Student: The target is a bacterial GIY-YIG domain-containing protein: MNYTYIMKCRDGSLYTGWTNDLERRVREHNAGKGAKYTKSRRPVVLAYFEEFATREEAMSREYAIKRLKRKDKLRLLESEDNPVKKRKAGGD

The starting binder is a nanobody: QVQLAESGGGLVQAGGSLRLSCAASGRTSSLYAMGWFRQAPGKERDFVAGIQIYFPIPYYADSVKGRFTITRDNYKNTLYLQMDSLKPEDTAVYYCKGLAETGSGITFTDVWGQGTLVTVSS

Backbone model:
Amino acid sequence: MNYTYIMKCRDGSLYTGWTNDLERRVREHNAGKGAKYTKSRRPVVLAYFEEFATREEAMSREYAIKRLKRKDKLRLLESEDNPVKKRKAGGD
Amino acid sequence: QVQLAESGGGLVQAGGSLRLSCAASGRTSSLYAMGWFRQAPGKERDFVAGIQIYFPIPYYADSVKGRFTITRDNYKNTLYLQMDSLKPEDTAVYYCKGLAETGSGITFTDVWGQGTLVTVSS
Repeated sequence: MNYTYIMKCRDGSLYTGWTNDLERRVREHNAGKGAKYTKSRRPVVLAYFEEFATREEAMSREYAIKRLKRKDKLRLLESEDNPVKKRKAGGD
Repeated sequence: QVQLAESGGGLVQAGGSLRLSCAASGRTSSLYAMGWFRQAPGKERDFVAGIQIYFPIPYYADSVKGRFTITRDNYKNTLYLQMDSLKPEDTAVYYCKGLAETGSGITFTDVWGQGTLVTVSS
């Protein structure tokens, strides 16, 4: 599977990327091996993702999301369909 | 506000095990990640393990990989650190940390517990 994702950085900024392994990529970002942008803004938290069958679809969606204004990215994060929010068990 | 309280520290022989707990209370819905840090005498506070609450993703420092396991009980809002194959160099005060979203929802801030002492005798 391939993923387009959004990280929320410590300073509240949003970073968009794609990967074939979400857990590996989050660990890489937090280890300072992900991107220059996120290295100085650690820790980062996976805040949103979309799943695709192909790399090309994930890369195309990454490009589209990067062009969104901040408020529209935040709407993705707050959506009831956000799979990250669906896996918040036990939080208040 | 979020409050964190650690427990479970103590004295154990090398090769032994301990389980630390960190109970979160207050405005726990603001927590997005939790973790463990430790401070040995004369040293800086070092990262041990962390976990993301939404879509759980555990991380470990290289020095504890394969020996320590971080988990969270969602119903109790409690973070655990299972420490196995303990070594004298694991001796430290262990601190629980929470990454909490501010009231504006824009940035994160750190919340710390008071710490619990772990002593590993040779």

Where do they meet?

Tutor: The site spans the target's strand residues K8, C9 and V45 to A47, loop residues R10, D11 and P43, and helical stretches around L22 to N30 and P83 to G91. Nanobody numbering is sequential. All structures and outcomes here come from computation, not experiment. Each variant is compared with the parent, the best design so far.

Student: The binder's S29 in CDR1 grazes the target's K88 and D92, and E101 in CDR3 forms a salt bridge with its K8. What is the predicted effect of S29Y with E101Y?

Tutor: Negative, strongly. The model cannot place this binder with confidence. Losing the charge pair with K8 is a plausible cause, but the added bulk at 29 could also contribute.

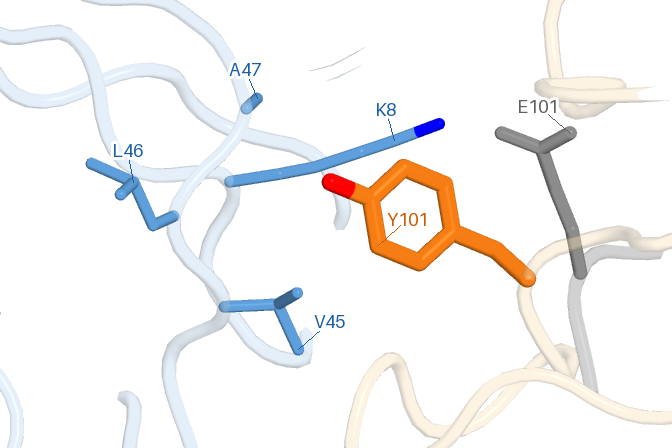
E101Y near target K8 and V45 to A47, with the old side chain gray, the new one orange and target residues blue. Throughout, dashed lines are the polar contacts of just the one model drawn; the text counts only contacts that most of the models share.

Student: I106 in CDR3 brushes the target's K8, D11, G12 and R70. What happens to binding with I106P?

Tutor: It probably stays level. Proline rests against G12, and its backbone takes over a hydrogen bond to K8 from the binder's G105, apparently an even trade.

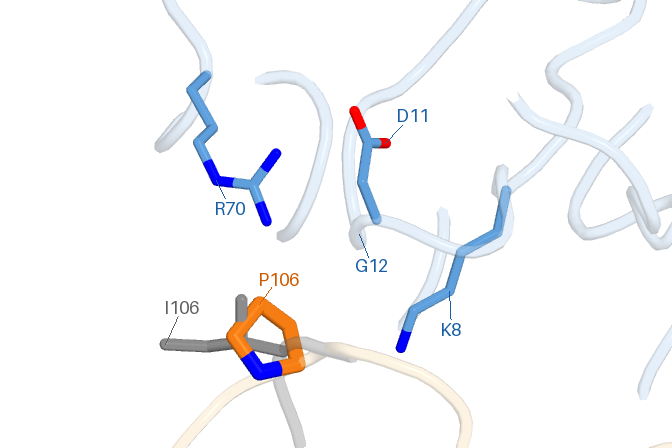
I106P beside target K8, D11, G12 and R70.

Student: G105 has that backbone bond to the target's K8, and I106 its light contacts. Should G105S with I106T bind worse than the parent?

Tutor: No, the prediction is about the same. S105 keeps the bond, and T106 adds a backbone bond with the target's G12. Further hydrogen bonds appear elsewhere without a net benefit, so the starting design remains the parent.

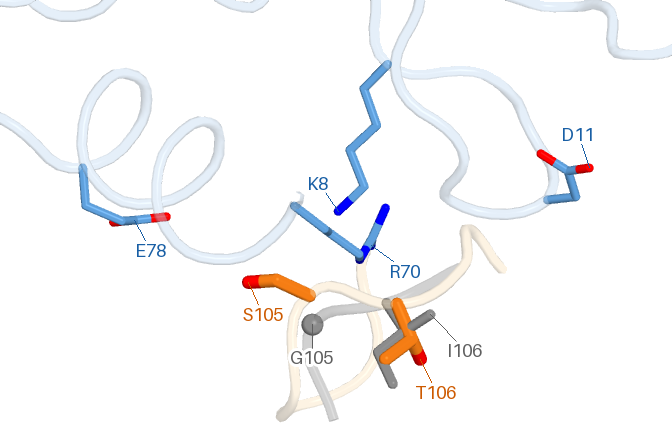
G105S and I106T with target K8, D11, R70 and E78.

Student: D110 in CDR3 makes a salt bridge with the target's R10. What is the expected effect of D110Q?

Tutor: Very negative. No reliable binding arrangement emerges. Glutamine can hydrogen bond but has no charge, and the binder's positive K97 also lies near R10. The aspartate probably both holds the arginine and offsets that repulsion.

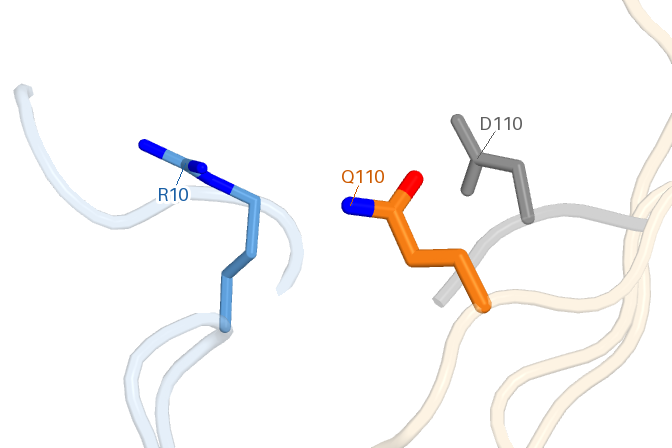
D110Q next to target R10.

Student: Y32 in CDR1 has no consistent contact with the target. What does Y32W do to binding?

Tutor: It probably improves it. Tryptophan lies against the target's V45, A47 and K85, its larger ring apparently covering a nonpolar patch that tyrosine leaves open. This variant becomes the parent.

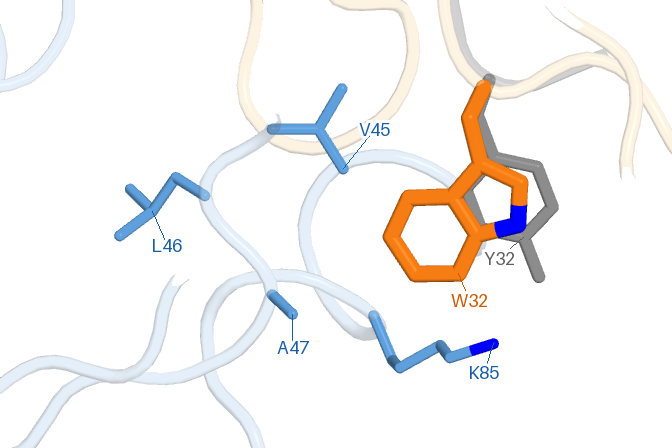
Y32W with target V45, L46, A47 and K85.

Student: P58 in CDR2 hydrogen bonds through its backbone to the target's R27, and T107 in CDR3 leans on its D11. Is P58T with T107S likely to bind worse?

Tutor: No, it should bind better. Both contacts persist, while the binder's I51 and I53 settle against the target's K88 and A89. Removing proline may let CDR2 adjust, though this pair alone cannot assign credit. Both edits are carried forward.

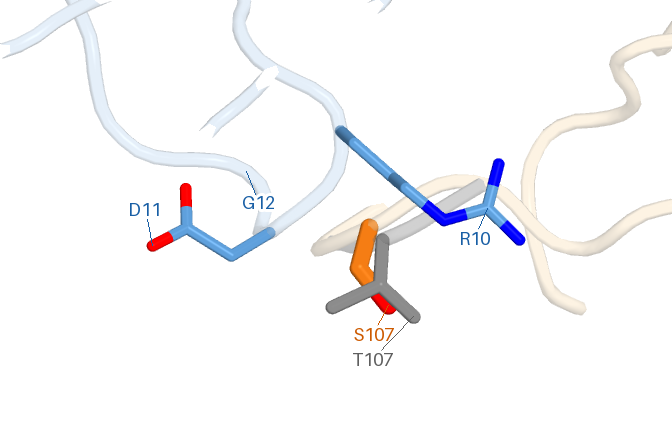
T107S beside target R10, D11 and G12.

Student: I53 in CDR2 now touches the target's K88 and shares a backbone bond with its A89. What is the predicted effect of I53L?

Tutor: Neutral. Leucine keeps the backbone bond but loses the K88 contact. The binder's R72 loses both a bond to A89 and an unfavorable closeness to K88, so the changes may cancel. The parent keeps isoleucine.

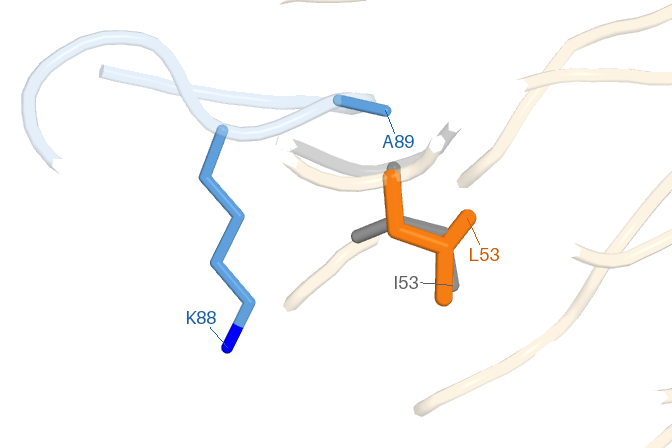
I53L near target K88 and A89.

Student: F108 in CDR3 lies across the target's K8, C9, R10 and V45, with a backbone bond to R10. How does binding respond to F108L?

Tutor: It probably holds steady. Leucine gives up C9 and V45 but retains K8, R10 and the backbone bond, suggesting that a smaller hydrophobic group suffices. F108 stays.

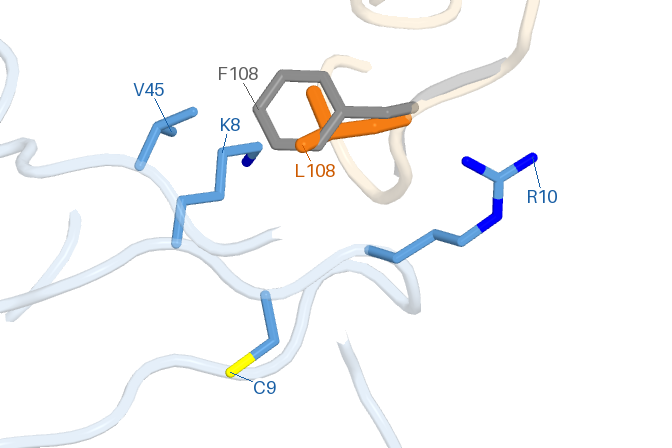
F108L against target K8, C9, R10 and V45.

Student: L99, also in CDR3, rests on the target's P43. Should combining L99G with F108L leave binding worse than the parent's?

Tutor: Yes, worse in the prediction. G99 makes no lasting contact, and L108 now reaches only K8, without its bond to R10. Since F108L alone is tolerated, L99G is implicated, at least in this combination. Glycine removes a hydrophobic contact and may loosen the loop.

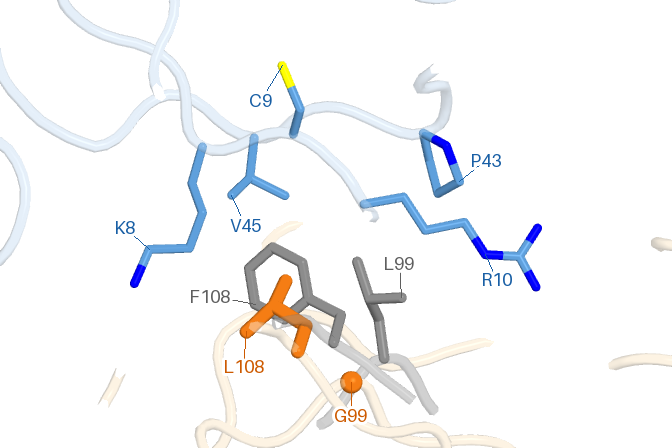
L99G and F108L with target K8, C9, R10, P43 and V45.

Student: S30 in CDR1 has no regular target partner, while F108 has the contacts just described. What is the expected effect of S30D with F108Y?

Tutor: Negative. D30 finds no partner either, and Y108 keeps phenylalanine's contacts. Elsewhere, the binder's I51 and I53 leave the target's K88 and A89, while its W32 and Y54 meet K86. The local contacts don't show which edit is responsible.

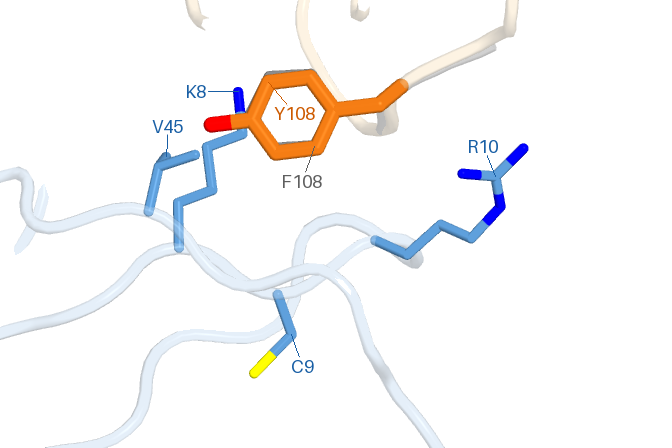
F108Y against target K8, C9, R10 and V45.

Student: F55 in CDR2 nestles among the target's L46, F49, V84 and R87, with a backbone bond to R87. T58 has its backbone bond to R27. What happens with F55L and T58E together?

Tutor: Binding probably deteriorates sharply. E58 keeps its bond, but L55 touches only L22 and L46, and the binder's Q52 stops resting against L46. Leucine may underfill this largely hydrophobic pocket, although the glutamate could share the blame.

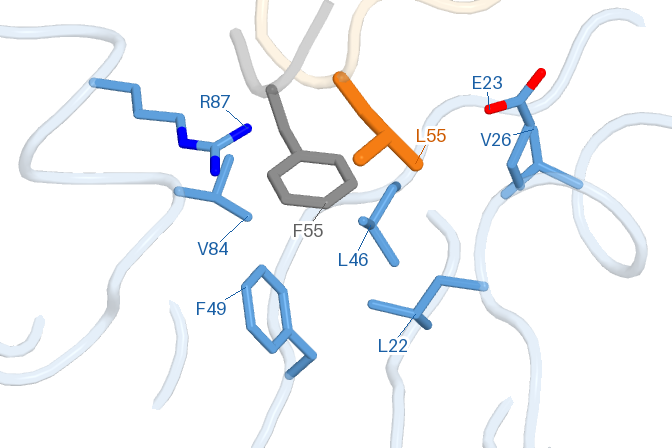
F55L among target L22, E23, V26, L46, F49, V84 and R87.

Student: Y54 in CDR2 sits against the target's V84 and K88. Would Y54G be expected to bind worse?

Tutor: No, it should bind better. Glycine only skims the target's P83, V84, R87 and K88, and some CDR2 contacts go. But K88 now hydrogen bonds to the backbones of the binder's S29 and L31 and touches its W32. Removing the ring seems to let that lysine reach CDR1. This is the new parent.

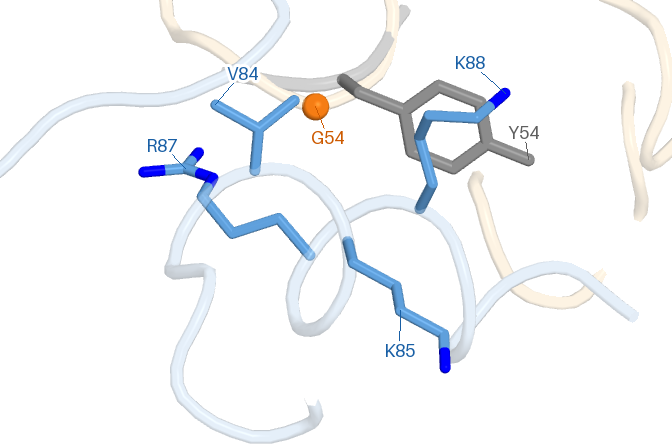
Y54G beside target V84, K85, R87 and K88.

Student: W32 now covers the target's V45, A47 and K88, while T109 in CDR3 just brushes its R10. What is the predicted effect of W32Q with T109W?

Tutor: Strongly negative. Q32 hydrogen bonds to K88 but abandons V45 and A47, and the binder's S29 and L31 lose their bonds to K88. W109 finds no stable contact. Uncovering the nonpolar patch is a likely cost, though the edits are not separated.

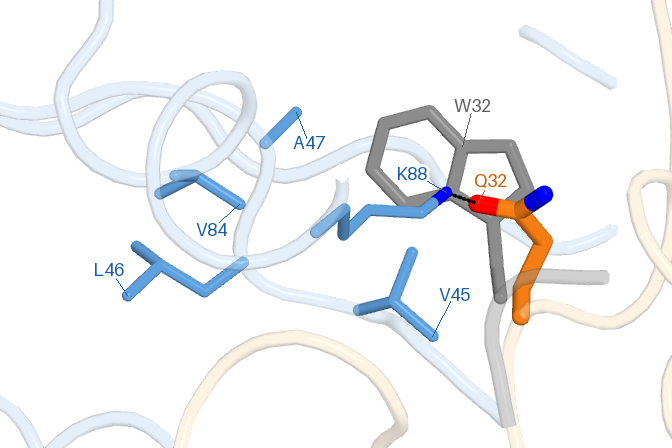
W32Q with target V45, L46, A47, V84 and K88.

Student: Y59 in CDR2 lies against the target's R27 and N30 and hydrogen bonds to N30. What becomes of binding with Y59L?

Tutor: It probably falls a long way. Leucine hardly reaches either residue, and other CDR2 contacts with the target's E23, R87 and K88 disappear. Tyrosine likely suits this spot because it offers both a flat face for arginine and a hydroxyl for asparagine.

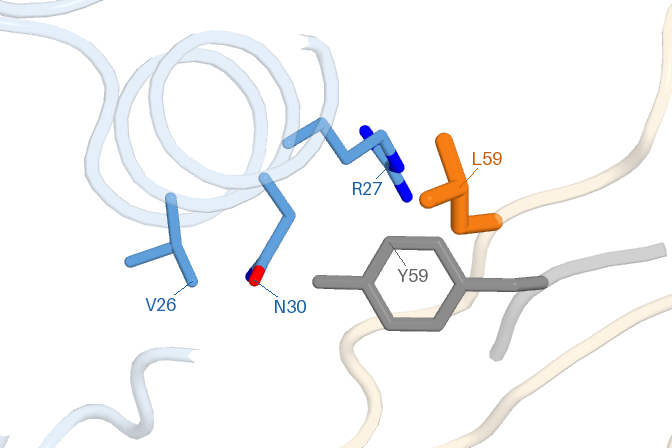
Y59L near target V26, R27 and N30.

Student: T58 bonds to the target's R27 through its backbone. Should the reversion T58P bind worse than the parent?

Tutor: Yes, it should. The bond survives, but the binder's F55 loses the target's E23, and its P56 loses R87. Proline's constrained backbone probably shapes the loop less well, which suggests P58T contributes to the earlier paired gain.

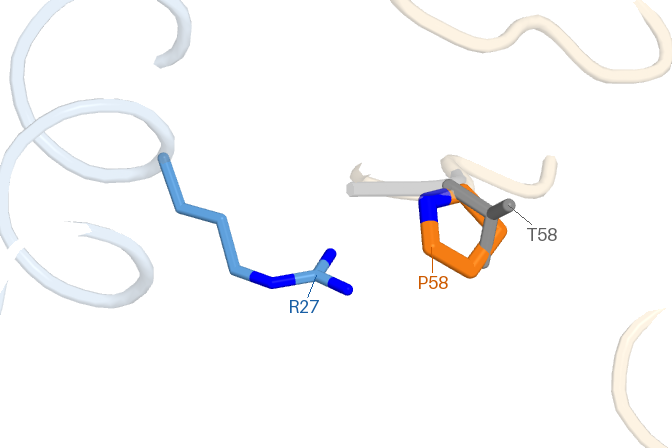
T58P beside target R27.

Student: Back to L99, on the target's P43. What is the expected effect of L99Q alone?

Tutor: Negative, by a wide margin. Glutamine meets the target's K8 and V45 instead, and the binder shifts position, with its W32 leaving V45 and its F55 leaving L22. Together with the glycine variant, this suggests that leucine against P43 helps seat the whole binder.

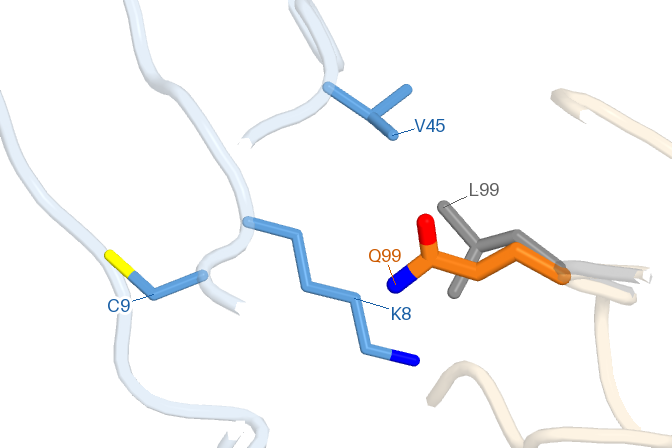
L99Q with target K8, C9 and V45, the old binder overlaid on the new pose.

Student: T58 again, with its backbone bond to the target's R27: what happens with T58S?

Tutor: Binding probably stays level, and the bond remains. Threonine's methyl group seems dispensable, consistent with backbone freedom mattering here. The parent is unchanged.

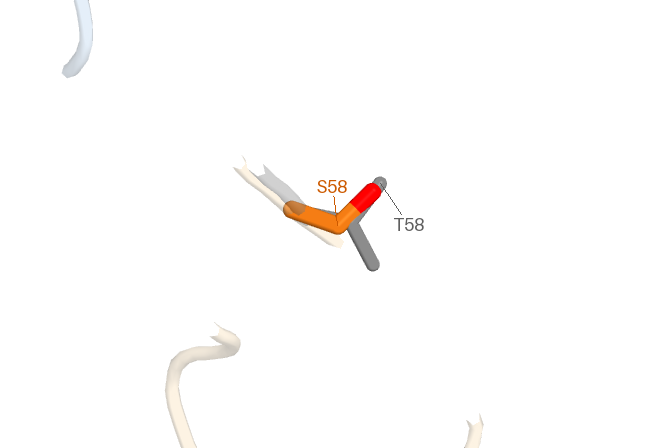
T58S, with no target residue close enough to be drawn.

Student: And W32, on the target's V45, A47 and K88: is the reversion W32Y likely to bind worse?

Tutor: Yes, worse than the parent in the model. Tyrosine touches V45 and K88 but misses A47, supporting the idea that this patch needs the larger ring.

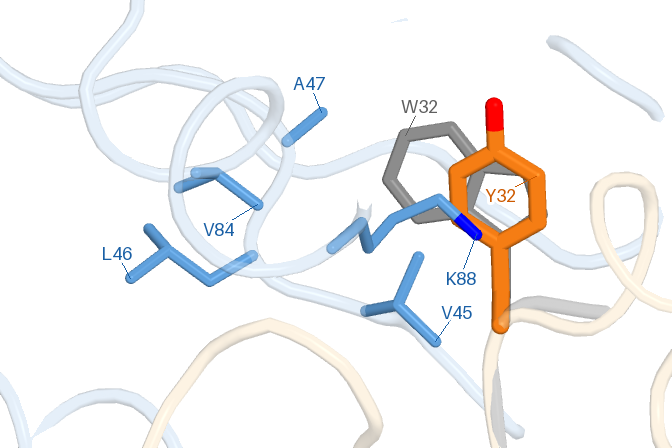
W32Y with target V45, L46, A47, V84 and K88.

Student: Which design is best overall?

Tutor: The one carrying Y32W, Y54G, P58T and T107S. It has a confidently modelled interface and is predicted to bind far better than the start: QVQLAESGGGLVQAGGSLRLSCAASGRTSSLWAMGWFRQAPGKERDFVAGIQIGFPITYYADSVKGRFTITRDNYKNTLYLQMDSLKPEDTAVYYCKGLAETGSGISFTDVWGQGTLVTVSS

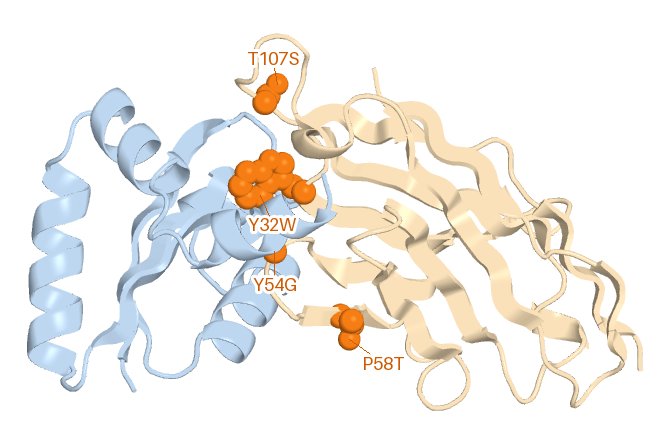
The final complex, target pale blue and binder pale orange, with side chains that differ from the start as orange spheres.

Student: So what does this target want from a binder?

Tutor: The predictions favor tryptophan at binder position 32 over the target's V45 and A47, tyrosine at 59 against its R27 and N30, leucine at 99 on its P43, and a negative charge at 110 facing its R10. They also support keeping the binder's F55 by the target's L22 and L46, and its E101 opposite K8, though those are changed only in paired edits.

They favor room as well: glycine at 54 appears to give the target's K88 access to CDR1, and threonine or serine at 58 seems to let CDR2 settle. Binder positions 53, 105 and 106 tolerate the changes tried, and 108 accepts leucine while L99 is present. The things to avoid are neutralizing the acidic residues, shrinking the aromatics at 32 and 59, making 99 tiny or polar, and restoring tyrosine at 54 or proline at 58.